The target is a DUF177 domain-containing protein from Bacteroidales.

Target sequence: MPKGRSLLELSFGREFFDSFGNSEVLDADLKAVLHVDNHSLTVDVACEISGSVTVECDRCLEDLEIPVETSFEESYAPQTDELDLSQDIYDYILVSLPMQRVHPDGGCNGETIKYLSK

Starting minibinder sequence: NKEKRKKKLYQEGLEMLLMMLKHLYFYIINNGDEYLMANFQEITKSFLKMFKPMMRSIHKMMN

Computed backbone of the complex, before any changes:
């Protein structure tokens, strides 16, 4: 990696999550903007992640699009000239997803809501 | 091999962390803790930041 500050933009679709064996994310449209500061012995990374993922609604089982807005800062001491951030990006996306995943009131499939509300 | 086992162990640990965070989330809601609820996202990041060095240390011991 070049010494000094760099700006990188990465895009992630469903295949990114497939590569981690994740079947929960049905679709994804995400971007990561990385501010990389290479100090030779350490590399400081500030990553901003935005976009959306599609999962199954916990209530009606139909597709639910969830907005993603998260960020992280990490410092690395890589042993080689290469730095792979894929695992960290994946981890921070996963913990940022809501713990309860349901459509807003009135947004769920009517057939399923009928059974749940009775 | 060693690399597949290390990756599998990491993913299993991450799944356990996510399960714990889910239980914590519902505990906070059920107890109405306004401070923890308002700061939940930062709490999840803090746990992740502790998890990663712990997993690296375990991976070293496996070598």
């Amino acid at each position: 990696m070049p010494k000094g500050r760099s700006l990188l933009e990465l895009s992630f679709g469903r295949e990114f999550f497939d590569s981690f064996g994740n079947s929960e994310v049905l679709d994804a449209d995400l971007k990561a903007v990385l501010h990389v500061d290479n100090h030779s012995l350490t590399v400081d990374v500030a990553c901003e992640i935005s976009g959306s993922v599609t999962v199954e609604c916990d209530r009606c089982l139909e597709d639910l699009e969830i907005p993603v807005e998260t960020s992280f800062e990490e410092s690395y001491a890589p042993q080689t000239d290469e730095l792979d951030l894929s695992q960290d990006i994946y981890d921070y996306i996963l913990v940022s997803l809501p713990m309860q995943r349901v459509h807003p009131d009135g947004g769920c499939n009517g057939e399923t809501i009928k059974y749940l509300s009775k | 091999n060693k690399e597949k086992r290390k990756k599998k162990l990491y993913q299993e640990g991450l799944e356990m962390l996510l399960m714990m965070l889910k239980h914590l989330y519902f505990y906070i809601i059920n107890n109405g803790d306004e401070y923890l609820m308002a700061n939940f996202q930062e709490i999840t990041k803090s746990f992740l930041k502790m998890f990663k060095p712990m997993m690296r240390s375990i991976h070293k011991m496996m070598n």

All structures and binding outcomes here are computed predictions, untested by experiment.

## Step 1: Leu48 to Arg

Leu48, in the binder's second helix, rests against the target's Asp91, Tyr92 and Val95. Given Arg here, the binder will likely bind far worse than the starting design. No reliable complex emerges, perhaps because a long, charged side chain suits this largely nonpolar patch poorly.

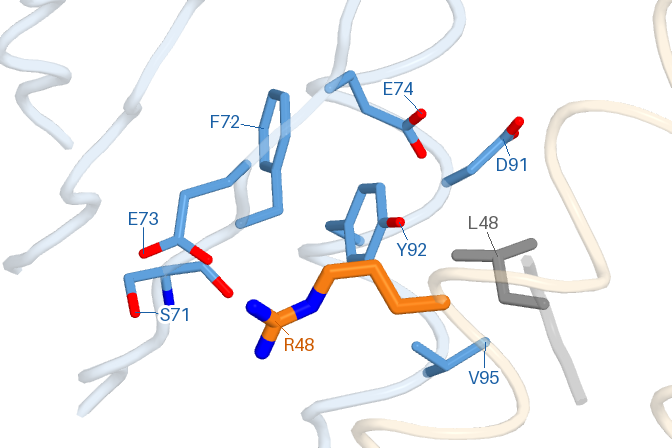
Leu48 to Arg overlaid on the earlier pose, with the old side chain gray, the new one orange and target residues, including Asp91, Tyr92 and Val95, blue. Here and below, any dashes link polar atoms that lie close in one sampled model; the discussion ignores those that don't recur across predictions.

## Step 2: Leu48 to Thr

The same leucine, beside target Asp91, Tyr92 and Val95, becomes Thr. Predicted binding deteriorates sharply, and the binder's placement is uncertain. Shorter and more polar, Thr probably cannot fill the space Leu occupies.

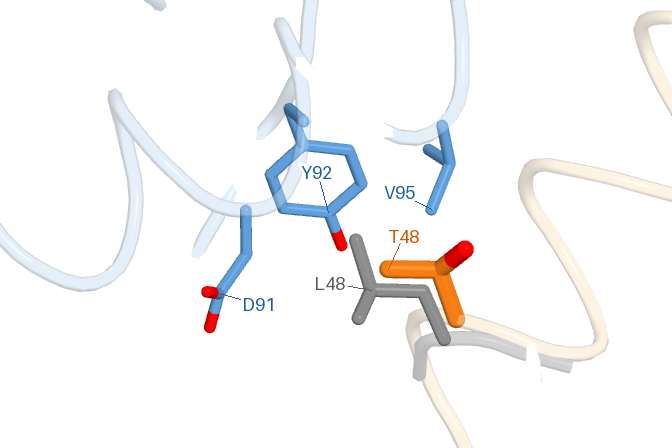
Leu48 to Thr, with target Asp91, Tyr92 and Val95.

## Step 3: Leu21 to Trp

Leu21, in the binder's first helix, touches target Val95. Trp leaves the modelled hold far looser than the starting design's. No dependable arrangement is found, and the large ring may simply lack room.

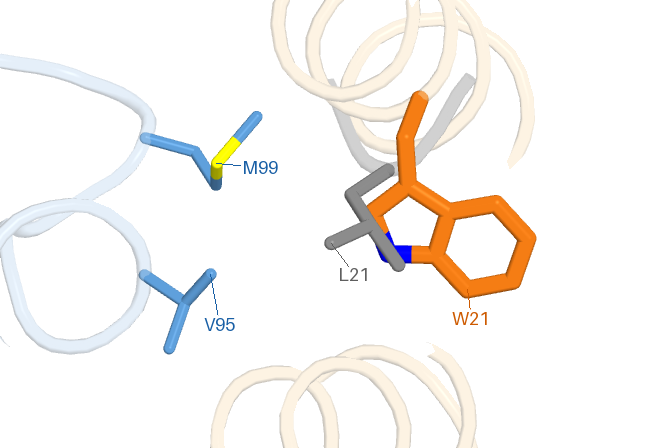
Leu21 to Trp, with target Val95 and Met99.

## Step 4: Phe40 to Arg

Phe40, in the binder's second helix, lies against Met99 in a target loop. With Arg, this is probably a far worse binder. It cannot be placed reliably, plausibly because a charged group replaces the ring that covered the methionine.

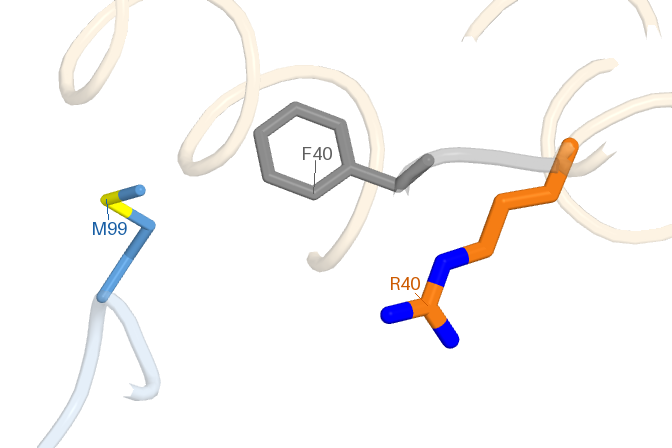
Phe40 to Arg overlaid on the earlier pose, with target Met99.

## Step 5: Leu48 to Trp

Trp replaces the binder leucine that meets target Asp91, Tyr92 and Val95. In the prediction, this hurts binding badly. The complex is poorly defined, suggesting that hydrophobic character cannot make up for the wrong size or shape.

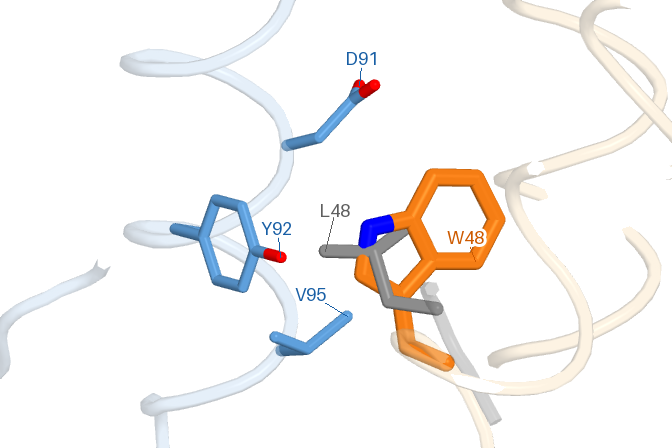
Leu48 to Trp, with target Asp91, Tyr92 and Val95.

## Step 6: Gln11 to Lys

Gln11, in the binder's first helix, hydrogen-bonds to target Gln87. With Lys here, the binder is expected to bind far better, and this becomes the best design so far.

Lys11 gives up that bond and only grazes target Phe20 and Gly21, while binder Thr44 gains contact with target Val95. These small changes do not readily explain so large a gain, though a positive charge may suit the acidic target.

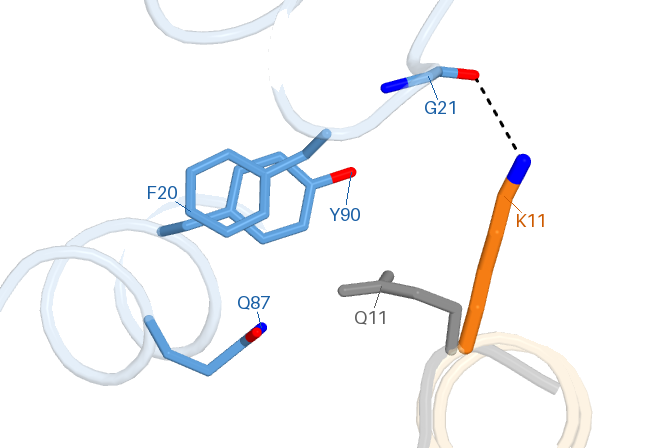
Gln11 to Lys, with target Phe20, Gly21, Gln87 and Tyr90.

## Step 7: Leu48 to Ile

With Lys11 carried forward, binder Leu48, still against target Asp91, Tyr92 and Val95, becomes Ile. Computed binding deteriorates steeply, leaving no trustworthy pose. Ile matches Leu in size but branches nearer the backbone, so shape appears to matter.

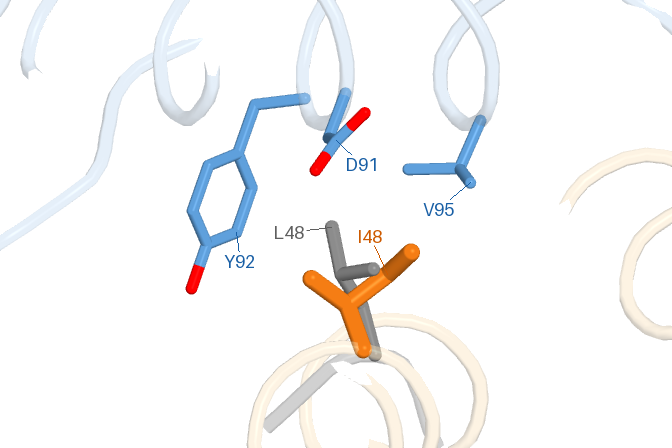
Leu48 to Ile, with target Asp91, Tyr92 and Val95.

## Step 8: Leu14 to Met

Leu14, in the binder's first helix, contacts target Tyr90 and Asp91. Met leaves the predicted hold looser than that of the best design so far. It keeps the Asp91 contact but loses Tyr90, whose ring the branched leucine probably covers better.

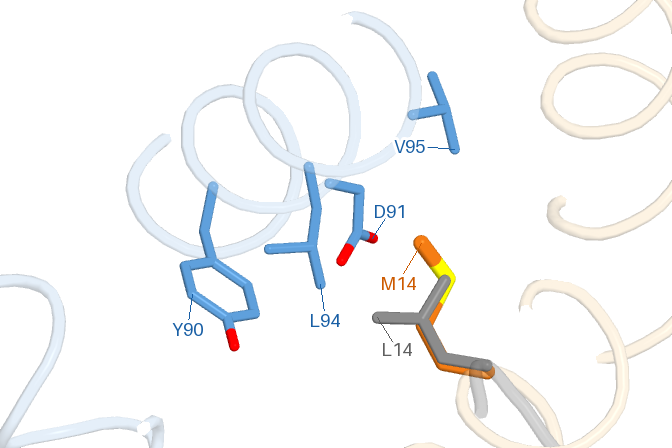
Leu14 to Met, with target Tyr90, Asp91, Leu94 and Val95.

## Step 9: Tyr10 to Ile

Tyr10, in the binder's first helix, lies against target Gln87 and Asp91 and hydrogen-bonds to the latter. The Ile variant is predicted to be a far worse binder. Its position is unresolved, possibly because Ile offers neither the ring's reach nor its hydroxyl.

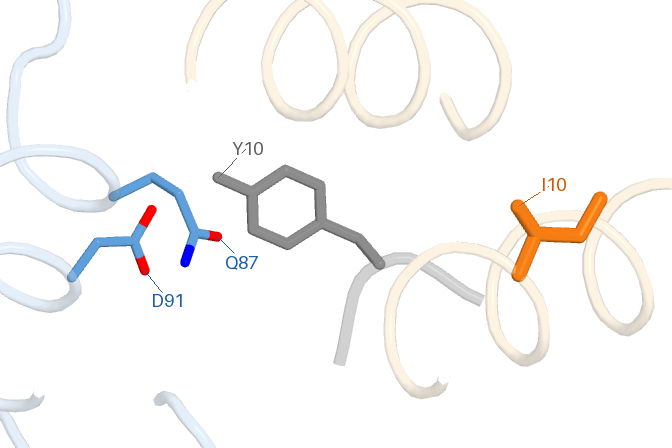
Tyr10 to Ile overlaid on the earlier pose, with target Gln87 and Asp91.

## Step 10: Leu48 to Phe

This mutation puts Phe where binder Leu48 meets target Asp91, Tyr92 and Val95. It greatly hurts modelled binding, and no convincing complex forms. A flat, rigid ring presumably fits poorly where leucine's forked tip sits.

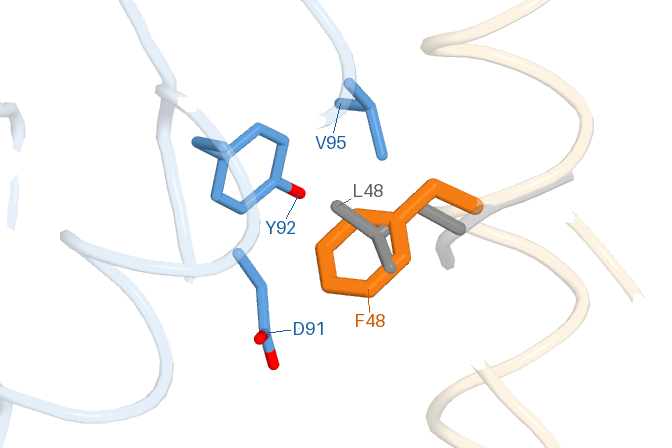
Leu48 to Phe, with target Asp91, Tyr92 and Val95.

## Step 11: Tyr25 to Leu

Tyr25, in the binder's first helix, touches the target loop at Met99 and Gln100. Given Leu instead, the binder will likely bind far worse. No clear binding arrangement remains, and the shorter side chain may fail to reach the loop.

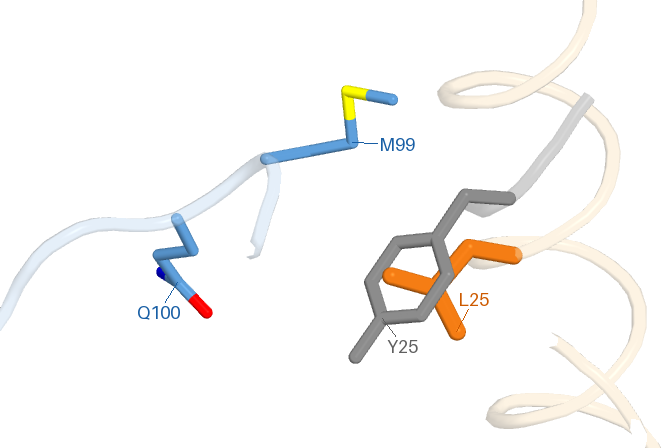
Tyr25 to Leu, with target Met99 and Gln100.

## Step 12: Lys45 to Glu

Lys45, in the binder's second helix, hydrogen-bonds to the backbone of target Ser71, in a strand, and leans on target Tyr92. With Glu, predicted binding deteriorates severely, and the pose becomes unreliable. Glu cannot donate that bond and may be repelled by the strand's glutamates.

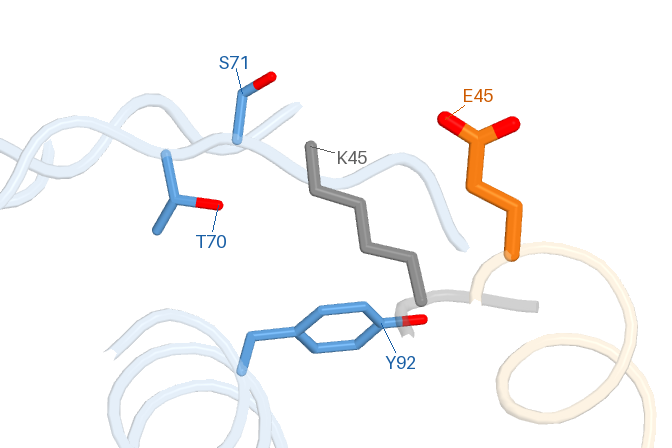
Lys45 to Glu overlaid on the earlier pose, with target Thr70, Ser71 and Tyr92.

## Step 13: Leu21 to Trp, alongside Lys11

In the best design so far, binder Leu21 only brushes target Val95 and Met99. Trp leaves the computed hold far looser. As in step 3, the binder has no settled position, suggesting that light contact need not mean spare room.

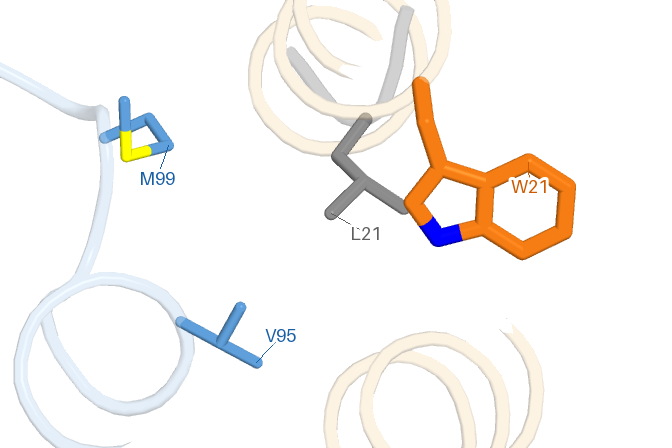
Leu21 to Trp, with target Val95 and Met99.

## Step 14: Tyr10 to Asn

Asn replaces the binder tyrosine that touches target Gln87 and hydrogen-bonds to target Asp91. The expected result is a far worse binder.

Asn10 touches and hydrogen-bonds to Gln87 but loses Asp91. Binder Lys7 gains a hydrogen bond to the backbone of target Ser19, and binder Leu14 reaches target Leu94, while binder Thr44 and Lys49 lose their packing against target Val95 and Tyr92, respectively. Together with step 9, this suggests that tyrosine's reach to Asp91 matters.

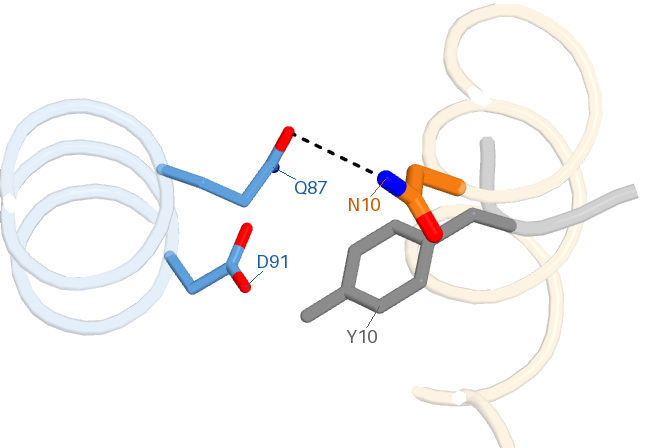
Tyr10 to Asn, with target Gln87 and Asp91.

## Step 15: Phe40 to Trp

Binder Phe40, against target Met99, becomes Trp. The mutation helps predicted binding and joins Lys11 in the best design so far. Trp40 keeps the Met99 contact, although binder Lys49 no longer rests on target Tyr92. The broader ring probably covers the methionine more fully, a preference for nonpolar surface that also fits the Arg result.

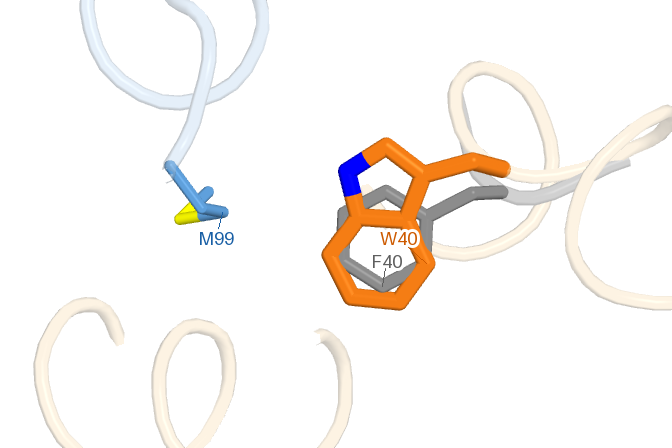
Phe40 to Trp, with target Met99.

## Step 16: Lys22 to Ile

Lys22, in the binder's first helix, makes only slight contact with target Met99. Given Ile, the binder is expected to bind far worse than the best design so far. Ile22 sits more firmly against Met99, but binder Phe26 loses target Gln100. That loss or the removal of a positive charge may outweigh the added contact.

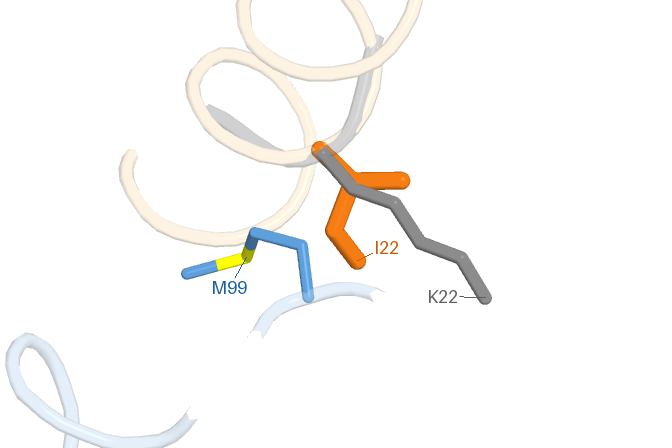
Lys22 to Ile, with target Met99.

## What this target wants from a binder

The best design overall carries Gln11 to Lys and Phe40 to Trp, and is predicted to bind far better than the start, with a confidently modelled interface.

Final sequence: NKEKRKKKLYKEGLEMLLMMLKHLYFYIINNGDEYLMANWQEITKSFLKMFKPMMRSIHKMMN

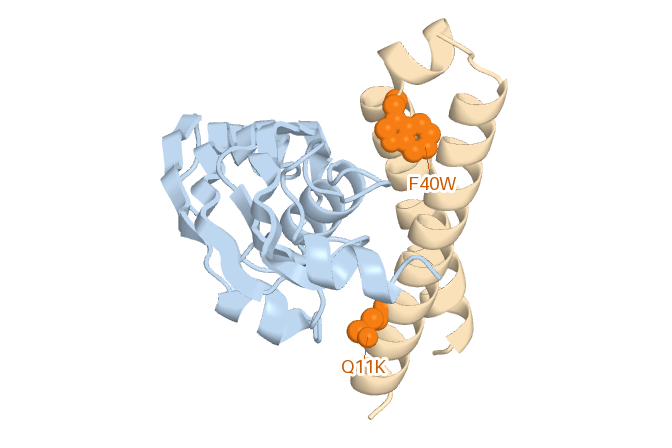
The final complex, with the target pale blue, the binder pale orange and the mutated side chains, Lys11 and Trp40, as orange spheres.

Along the target helix from Gln87 to Val95, the predictions favor leucines at binder positions 14 and 48, and Tyr10 reaching target Asp91. Leu48 looks especially demanding, since Arg, Thr, Trp, Ile and Phe all fare far worse. At the target's Met99 loop, they favor aromatic side chains at binder positions 25 and 40, with Trp ahead of Phe at 40, and the modest bulk of Leu21.

They also favor lysines at binder positions 11, 22 and 45, the last bonding to the backbone of target Ser71. Binder Lys52 forms salt bridges with target Asp88 and Asp91, and binder Leu18, Phe26 and Thr44 add packing, but these positions remain untested.

The predictions argue against replacing Leu48, putting Trp at position 21, removing the rings at 10, 25 or 40, and giving up the positive side chains at 22 or 45.